Designing a minibinder for a DUF721 domain-containing protein

The surface that the binder covers on this target, a DUF721 domain-containing protein from Bacteroidales, runs from a loop near the start of the chain across a helical stretch to a loop near the end. It mixes hydrophobic side chains with polar and charged ones. The binder is a helical miniprotein of 89 residues.

Target sequence: MSRIERKQAISIGDALKEMFKRSKASATHNTRRIFMAWDEASGAREFTIKKYFRAGVLYITVKSSVLATQLNMQKTWLLEKINTILSDDPLFIKDDANVGFVNELRIK

Starting binder sequence: GLLPLDVVKKILDKFAKMIAKIFRKEKKKRKGVEITDKDIDEYLKMIGKEVKKTFKEIEKEYGPLGISDKELKMIAELLVDFLINLLAQ

All structures and outcomes here come from comparing computed predictions, and none is measured. Each step alters the working design, meaning the best binder so far.

1. Problem: The binder's G1 grazes target I10 and S11, while F82, in its third helix, rests on target F20 and A25. What do G1S and F82Y do together? Solution: Predicted binding is improved, and both changes enter the working design. Y82 keeps the old partners and adds target M19. S1 remains marginal, and binder L2 slips off target S11. Wider coverage by the aromatic side chain is a plausible reason, although neither change is tested alone.

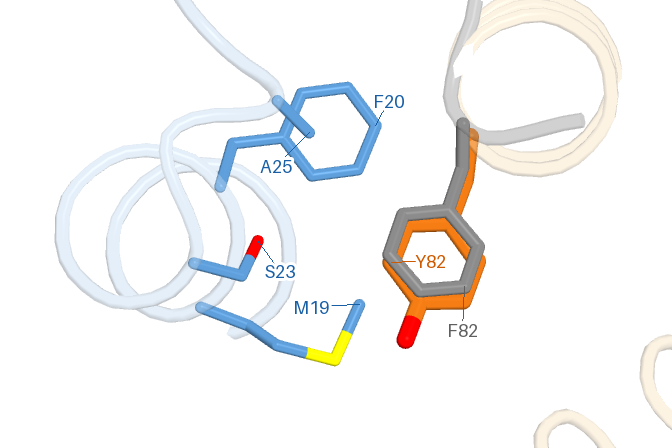
F82Y beside target M19, F20, S23 and A25, with the old side chain in gray, the new one in orange and target residues in blue. Here and below, any dashes link polar atoms that lie close in one sampled model; a bond that most other predictions lack is treated as absent in the text.

2. Problem: A76, in the binder's third helix, has no lasting contact with the target. How does A76V fare? Solution: Predicted binding is essentially unchanged, so alanine stays. Valine also finds no steady partner. Elsewhere binder L2 meets target S11 and binder L12 meets target A15, without evident benefit.

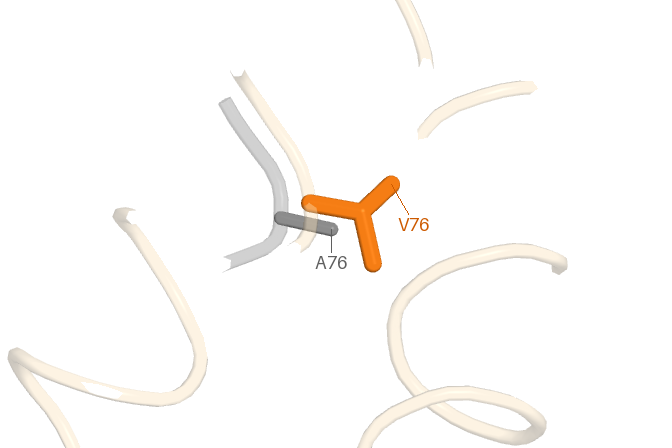
A76V, with no target residue near enough to be drawn.

3. Problem: P4, in the binder's opening loop, brushes target Q8. D81, in its third helix, hydrogen-bonds to target H29 and forms a salt bridge with target R32. What follows from P4S with D81N? Solution: This variant is less likely to bind, by the model, and is dropped. It cannot be placed reliably on the target, so there are no new contacts to interpret. Losing proline's rigidity or altering the polar interactions could each be responsible.

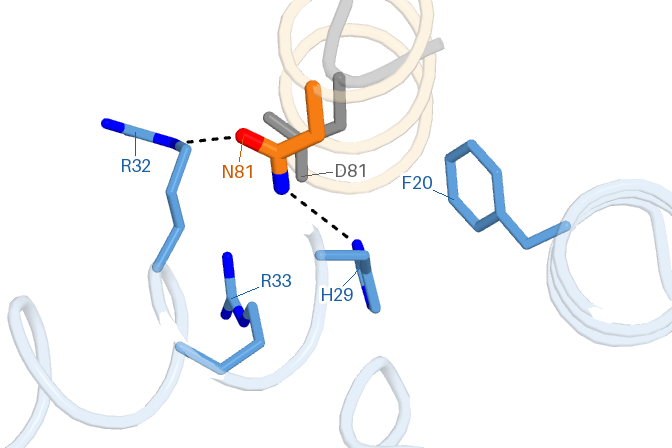
D81N with target F20, H29, R32 and R33.

4. Problem: L3, in the binder's opening loop, hydrogen-bonds backbone to backbone with target I10 and lies against target I12. What is the effect of L3V? Solution: Expected affinity stays about the same, and leucine is retained. Valine preserves both interactions, which suggests that a smaller branched hydrocarbon is enough here.

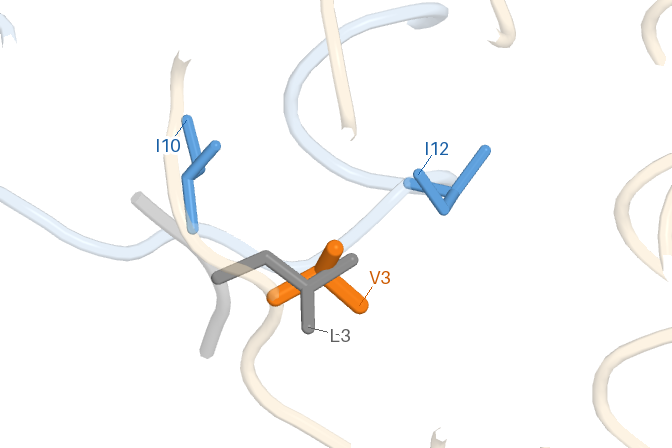
L3V next to target I10 and I12.

5. Problem: N85, late in the binder's third helix, touches target A25 and T28 and hydrogen-bonds to the latter. What happens with N85F? Solution: The binder is predicted to bind far more tightly, and F85 joins the working design. The ring gives up the hydrogen bond but spreads across target K24, A25 and T28, while binder I84 now reaches target R32. The methyl groups of alanine and threonine and the carbon stem of lysine probably make a good seat for a nonpolar ring.

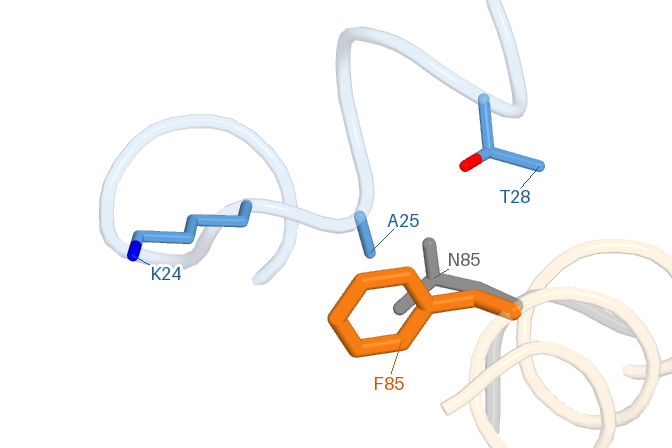
N85F with target K24, A25 and T28.

6. Problem: Binder L3 contacts target I10 and I12. E77, in the binder's third helix, forms a salt bridge with target R33 and leans on target L91. How do L3Q and E77D fare together? Solution: The pair is expected to reduce affinity and is not kept. Q3 holds the backbone bond but loses target I12, whereas D77 retains both partners. The lost hydrophobic contact is a likely cost, though the shorter acid may also contribute.

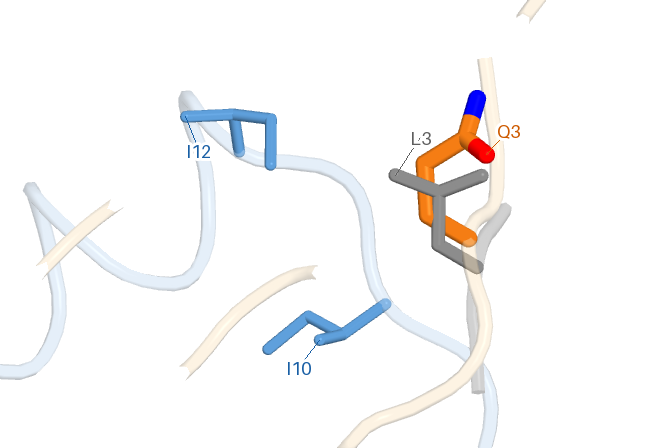
L3Q beside target I10 and I12.

7. Problem: I40, in the binder's second helix, lies against target R32. What does I40E do? Solution: Predicted binding is weaker, so isoleucine remains. Glutamate still touches target R32 and even adds a salt bridge to it, so the contacts do not explain the result. One possibility is that stripping water from the new charge costs more than the pairing returns.

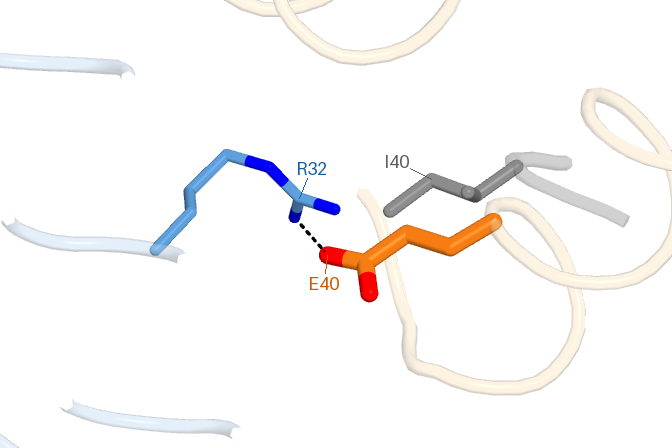
I40E and target R32.

8. Problem: I84, in the binder's third helix, also rests on target R32. What comes of I84V? Solution: The variant is predicted to bind more weakly and is set aside. Valine, one carbon smaller, loses the arginine and only skims target T28. Isoleucine's extra reach seems useful in this design.

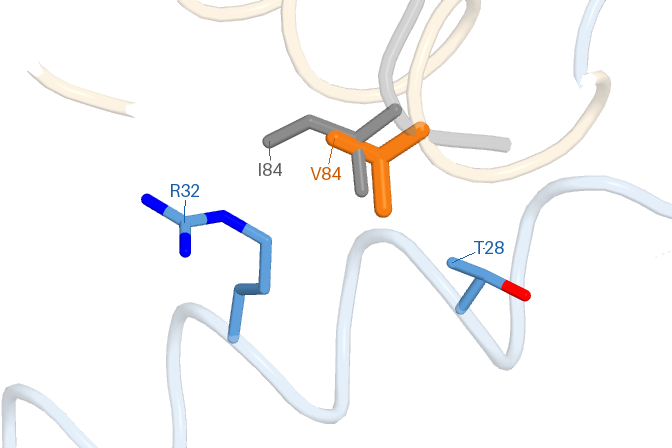
I84V near target T28 and R32.

9. Problem: Binder S1 lightly touches target I10 and S11, and binder F85 covers target K24, A25 and T28. What is the result of S1G with F85Q? Solution: Predicted binding is greatly reduced, and neither change is adopted. G1 makes only glancing contacts. Q85 has the same neighbours as the ring, but binder I84 loses target R32. Given step 5, the likelier cause is that a polar amide substitutes poorly for phenylalanine, although this pair does not isolate it.

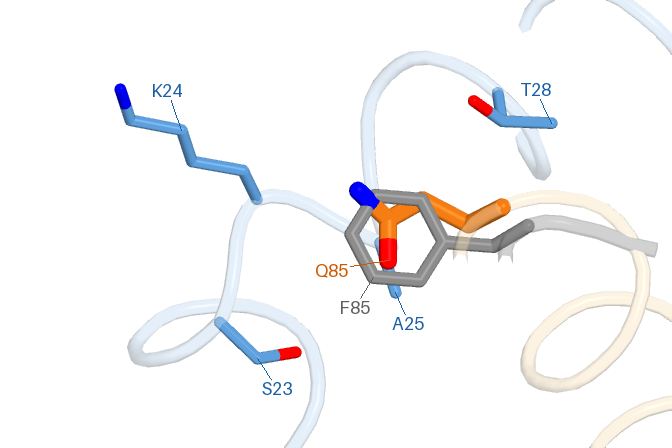
F85Q with target S23, K24, A25 and T28.

10. Problem: Binder E77 pairs with target R33 and touches target L91. What does E77D do by itself? Solution: It is expected to reduce affinity, so glutamate stays. This time aspartate scarcely reaches either partner. The charge is the same, which points to side-chain length. The contacts survive in step 6, but this change may account for some of that loss too.

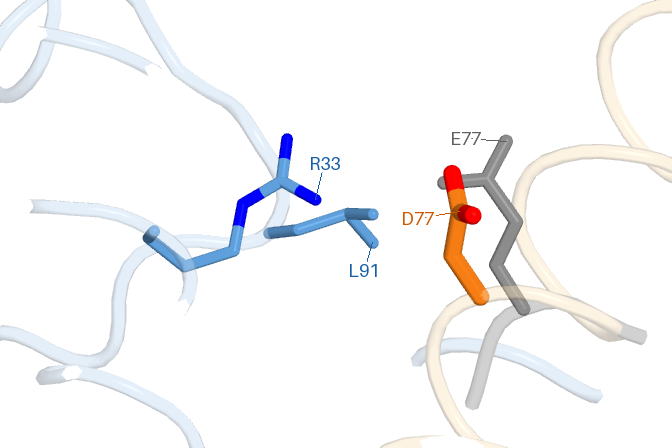
E77D with target R33 and L91.

11. Problem: L2, in the binder's opening loop, sits against target A9 and I10. How does L2M compare? Solution: There is no appreciable shift in predicted binding, and the working design keeps leucine. Methionine meets the same residues, so either flexible hydrophobic side chain appears to serve.

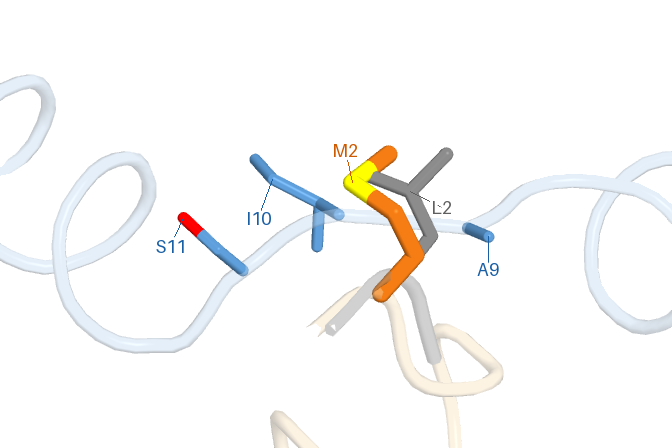
L2M alongside target A9, I10 and S11.

12. Problem: M74, in the binder's third helix, contacts P90 and L91 in a target loop. What follows from M74D? Solution: The change is expected to enhance affinity and is carried forward. Aspartate keeps target L91 and leaves P90, while binder L5 settles against target I10. These contacts offer no clear explanation. An added negative charge may suit a target rich in lysine and arginine, but D74 shows no salt bridge.

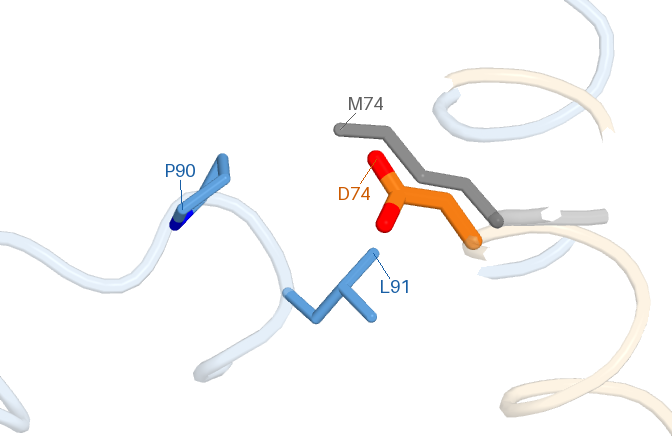
M74D beside target P90 and L91.

13. Problem: D37, in the binder's second helix, makes faint contact with target R45. What happens with D37E? Solution: Predicted binding is about level, and aspartate is retained. The longer acid brushes target K51 instead, apparently exchanging one loose contact for another.

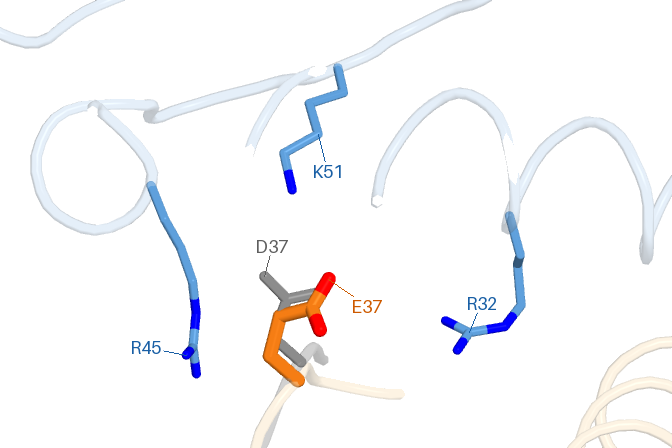
D37E with target R32, R45 and K51.

14. Problem: L79, in the binder's third helix, presses against target L16. What is the effect of L79M? Solution: Modelled affinity hardly moves, so leucine stays. Methionine also reaches target L16 and presumably supplies a similar nonpolar surface.

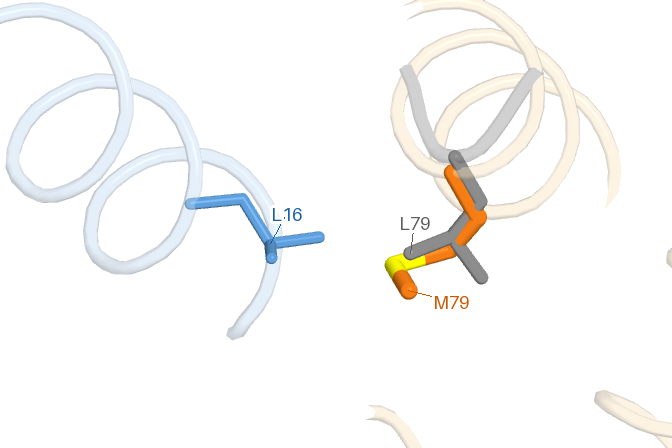
L79M next to target L16.

15. Problem: Binder L3 bonds to the backbone of target I10 and covers target I12, while binder L79 meets target L16. What do L3R and L79T do together? Solution: Predicted binding is much weaker, and both are discarded. R3 keeps the backbone bond but leaves target I12, T79 has no stable partner, and binder L5 loses target I10. Binder D37 gains a salt bridge to target K51 but also nears the like-charged target D39. Uncovering the hydrophobic patch probably explains the loss, with each change's share unknown.

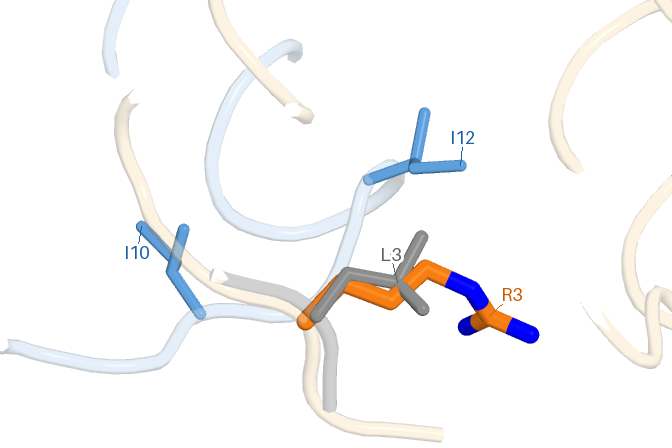
L3R with target I10 and I12.

16. Problem: Binder D81 lies against target H29 and R32, with a hydrogen bond to the histidine and a salt bridge to the arginine. How does D81S fare? Solution: The binder is predicted to bind more tightly, and S81 enters the working design. Serine hydrogen-bonds to both residues and also touches target F20. Target R32 gains a backbone hydrogen bond with binder E77 and parts from binder I40, while binder D37 pairs with target K51 near target D39. A small hydroxyl side chain may let the helix seat better. Charge is evidently dispensable here, so its removal alone is unlikely to explain step 3.

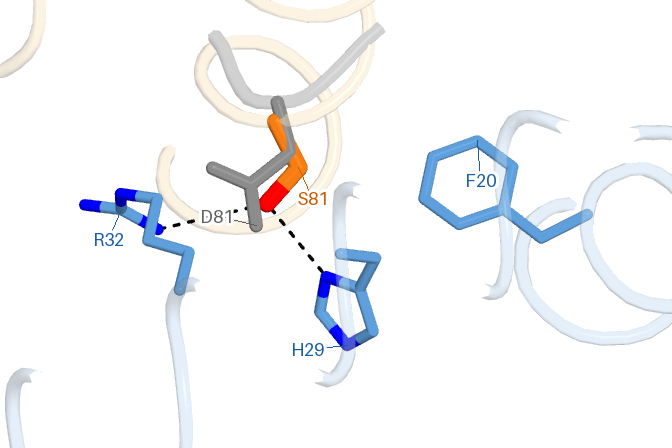
D81S among target F20, H29 and R32.

17. Problem: Binder D37 now forms salt bridges with target R45 and K51, close to target D39, and binder F85 lies over target K24, A25 and T28. What comes of D37R with F85W? Solution: Predicted binding is reduced, and the working design stands. R37 puts a positive charge against target R45, which loses its salt bridge to binder D41. W85 keeps the same partners, while target R32 loses binder V80 and the backbone bond with binder E77 but gains binder I84. Repulsion is a reasonable explanation, though the bulkier ring cannot be cleared of blame.

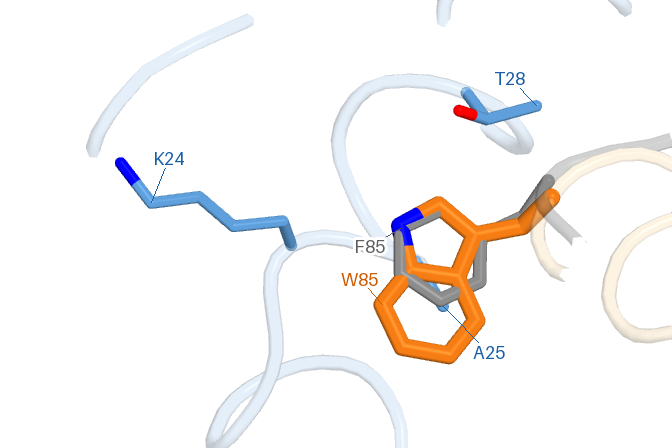
F85W with target K24, A25 and T28.

18. Problem: D41, in the binder's second helix, forms a salt bridge with target R45. What does D41S do? Solution: Predicted binding is effectively unchanged, and aspartate remains. Serine has no persistent contact, binder D37 moves away from target D39 and K51, and binder I84 replaces V80 against target R32. These salt bridges seem to add little overall, perhaps because water competes for the charges.

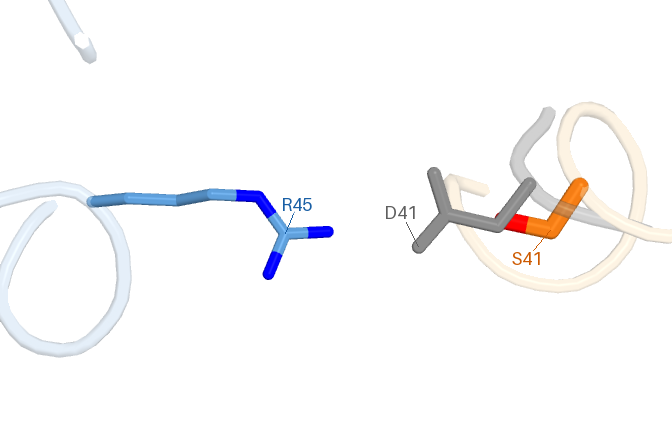
D41S near target R45.

The best design overall is the one from step 16, which carries G1S, M74D, D81S, F82Y and N85F. It is predicted to bind far more tightly than the starting binder, and its interface is modelled with confidence.

Final binder sequence: SLLPLDVVKKILDKFAKMIAKIFRKEKKKRKGVEITDKDIDEYLKMIGKEVKKTFKEIEKEYGPLGISDKELKDIAELLVSYLIFLLAQ

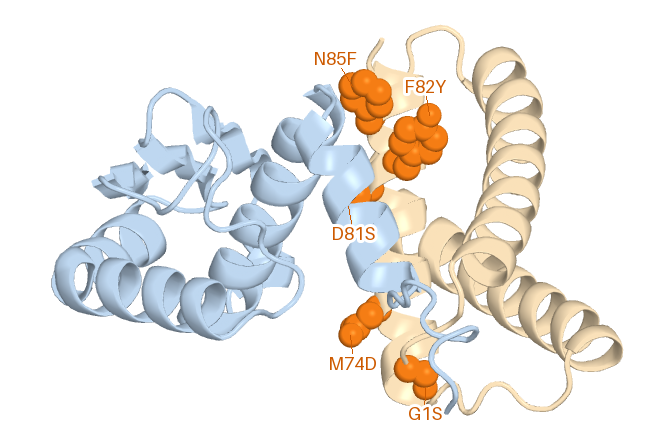
The whole final complex, with the target in pale blue, the binder in pale orange and the side chains that differ from the start as orange spheres.

The predictions favor a binder whose third helix carries most of the interface. They prefer phenylalanine at binder position 85, over target K24, A25 and T28, and serine at 81, hydrogen-bonded to target H29 and R32. Glutamate at 77 suits target R33, isoleucine does better than valine at 84, and aspartate does better than methionine at 74 for uncertain reasons. Binder Y82 and the untested L78 both cover target F20.

They also favor hydrophobic cover for the target's A9, I10, I12 and L16: leucine or methionine at binder positions 2 and 79, and leucine or valine at 3, where the backbone bonds to target I10. By the model, the things to avoid are shorter side chains at 77 and 84 and glutamate at 40. Polar residues at 3, 79 and 85, arginine at 37 with tryptophan at 85, and serine at 4 with asparagine at 81 also look unfavorable, though that evidence comes mostly from paired changes. Across these steps, nonpolar coverage and side-chain fit are better guides to predicted affinity than the presence of a salt bridge.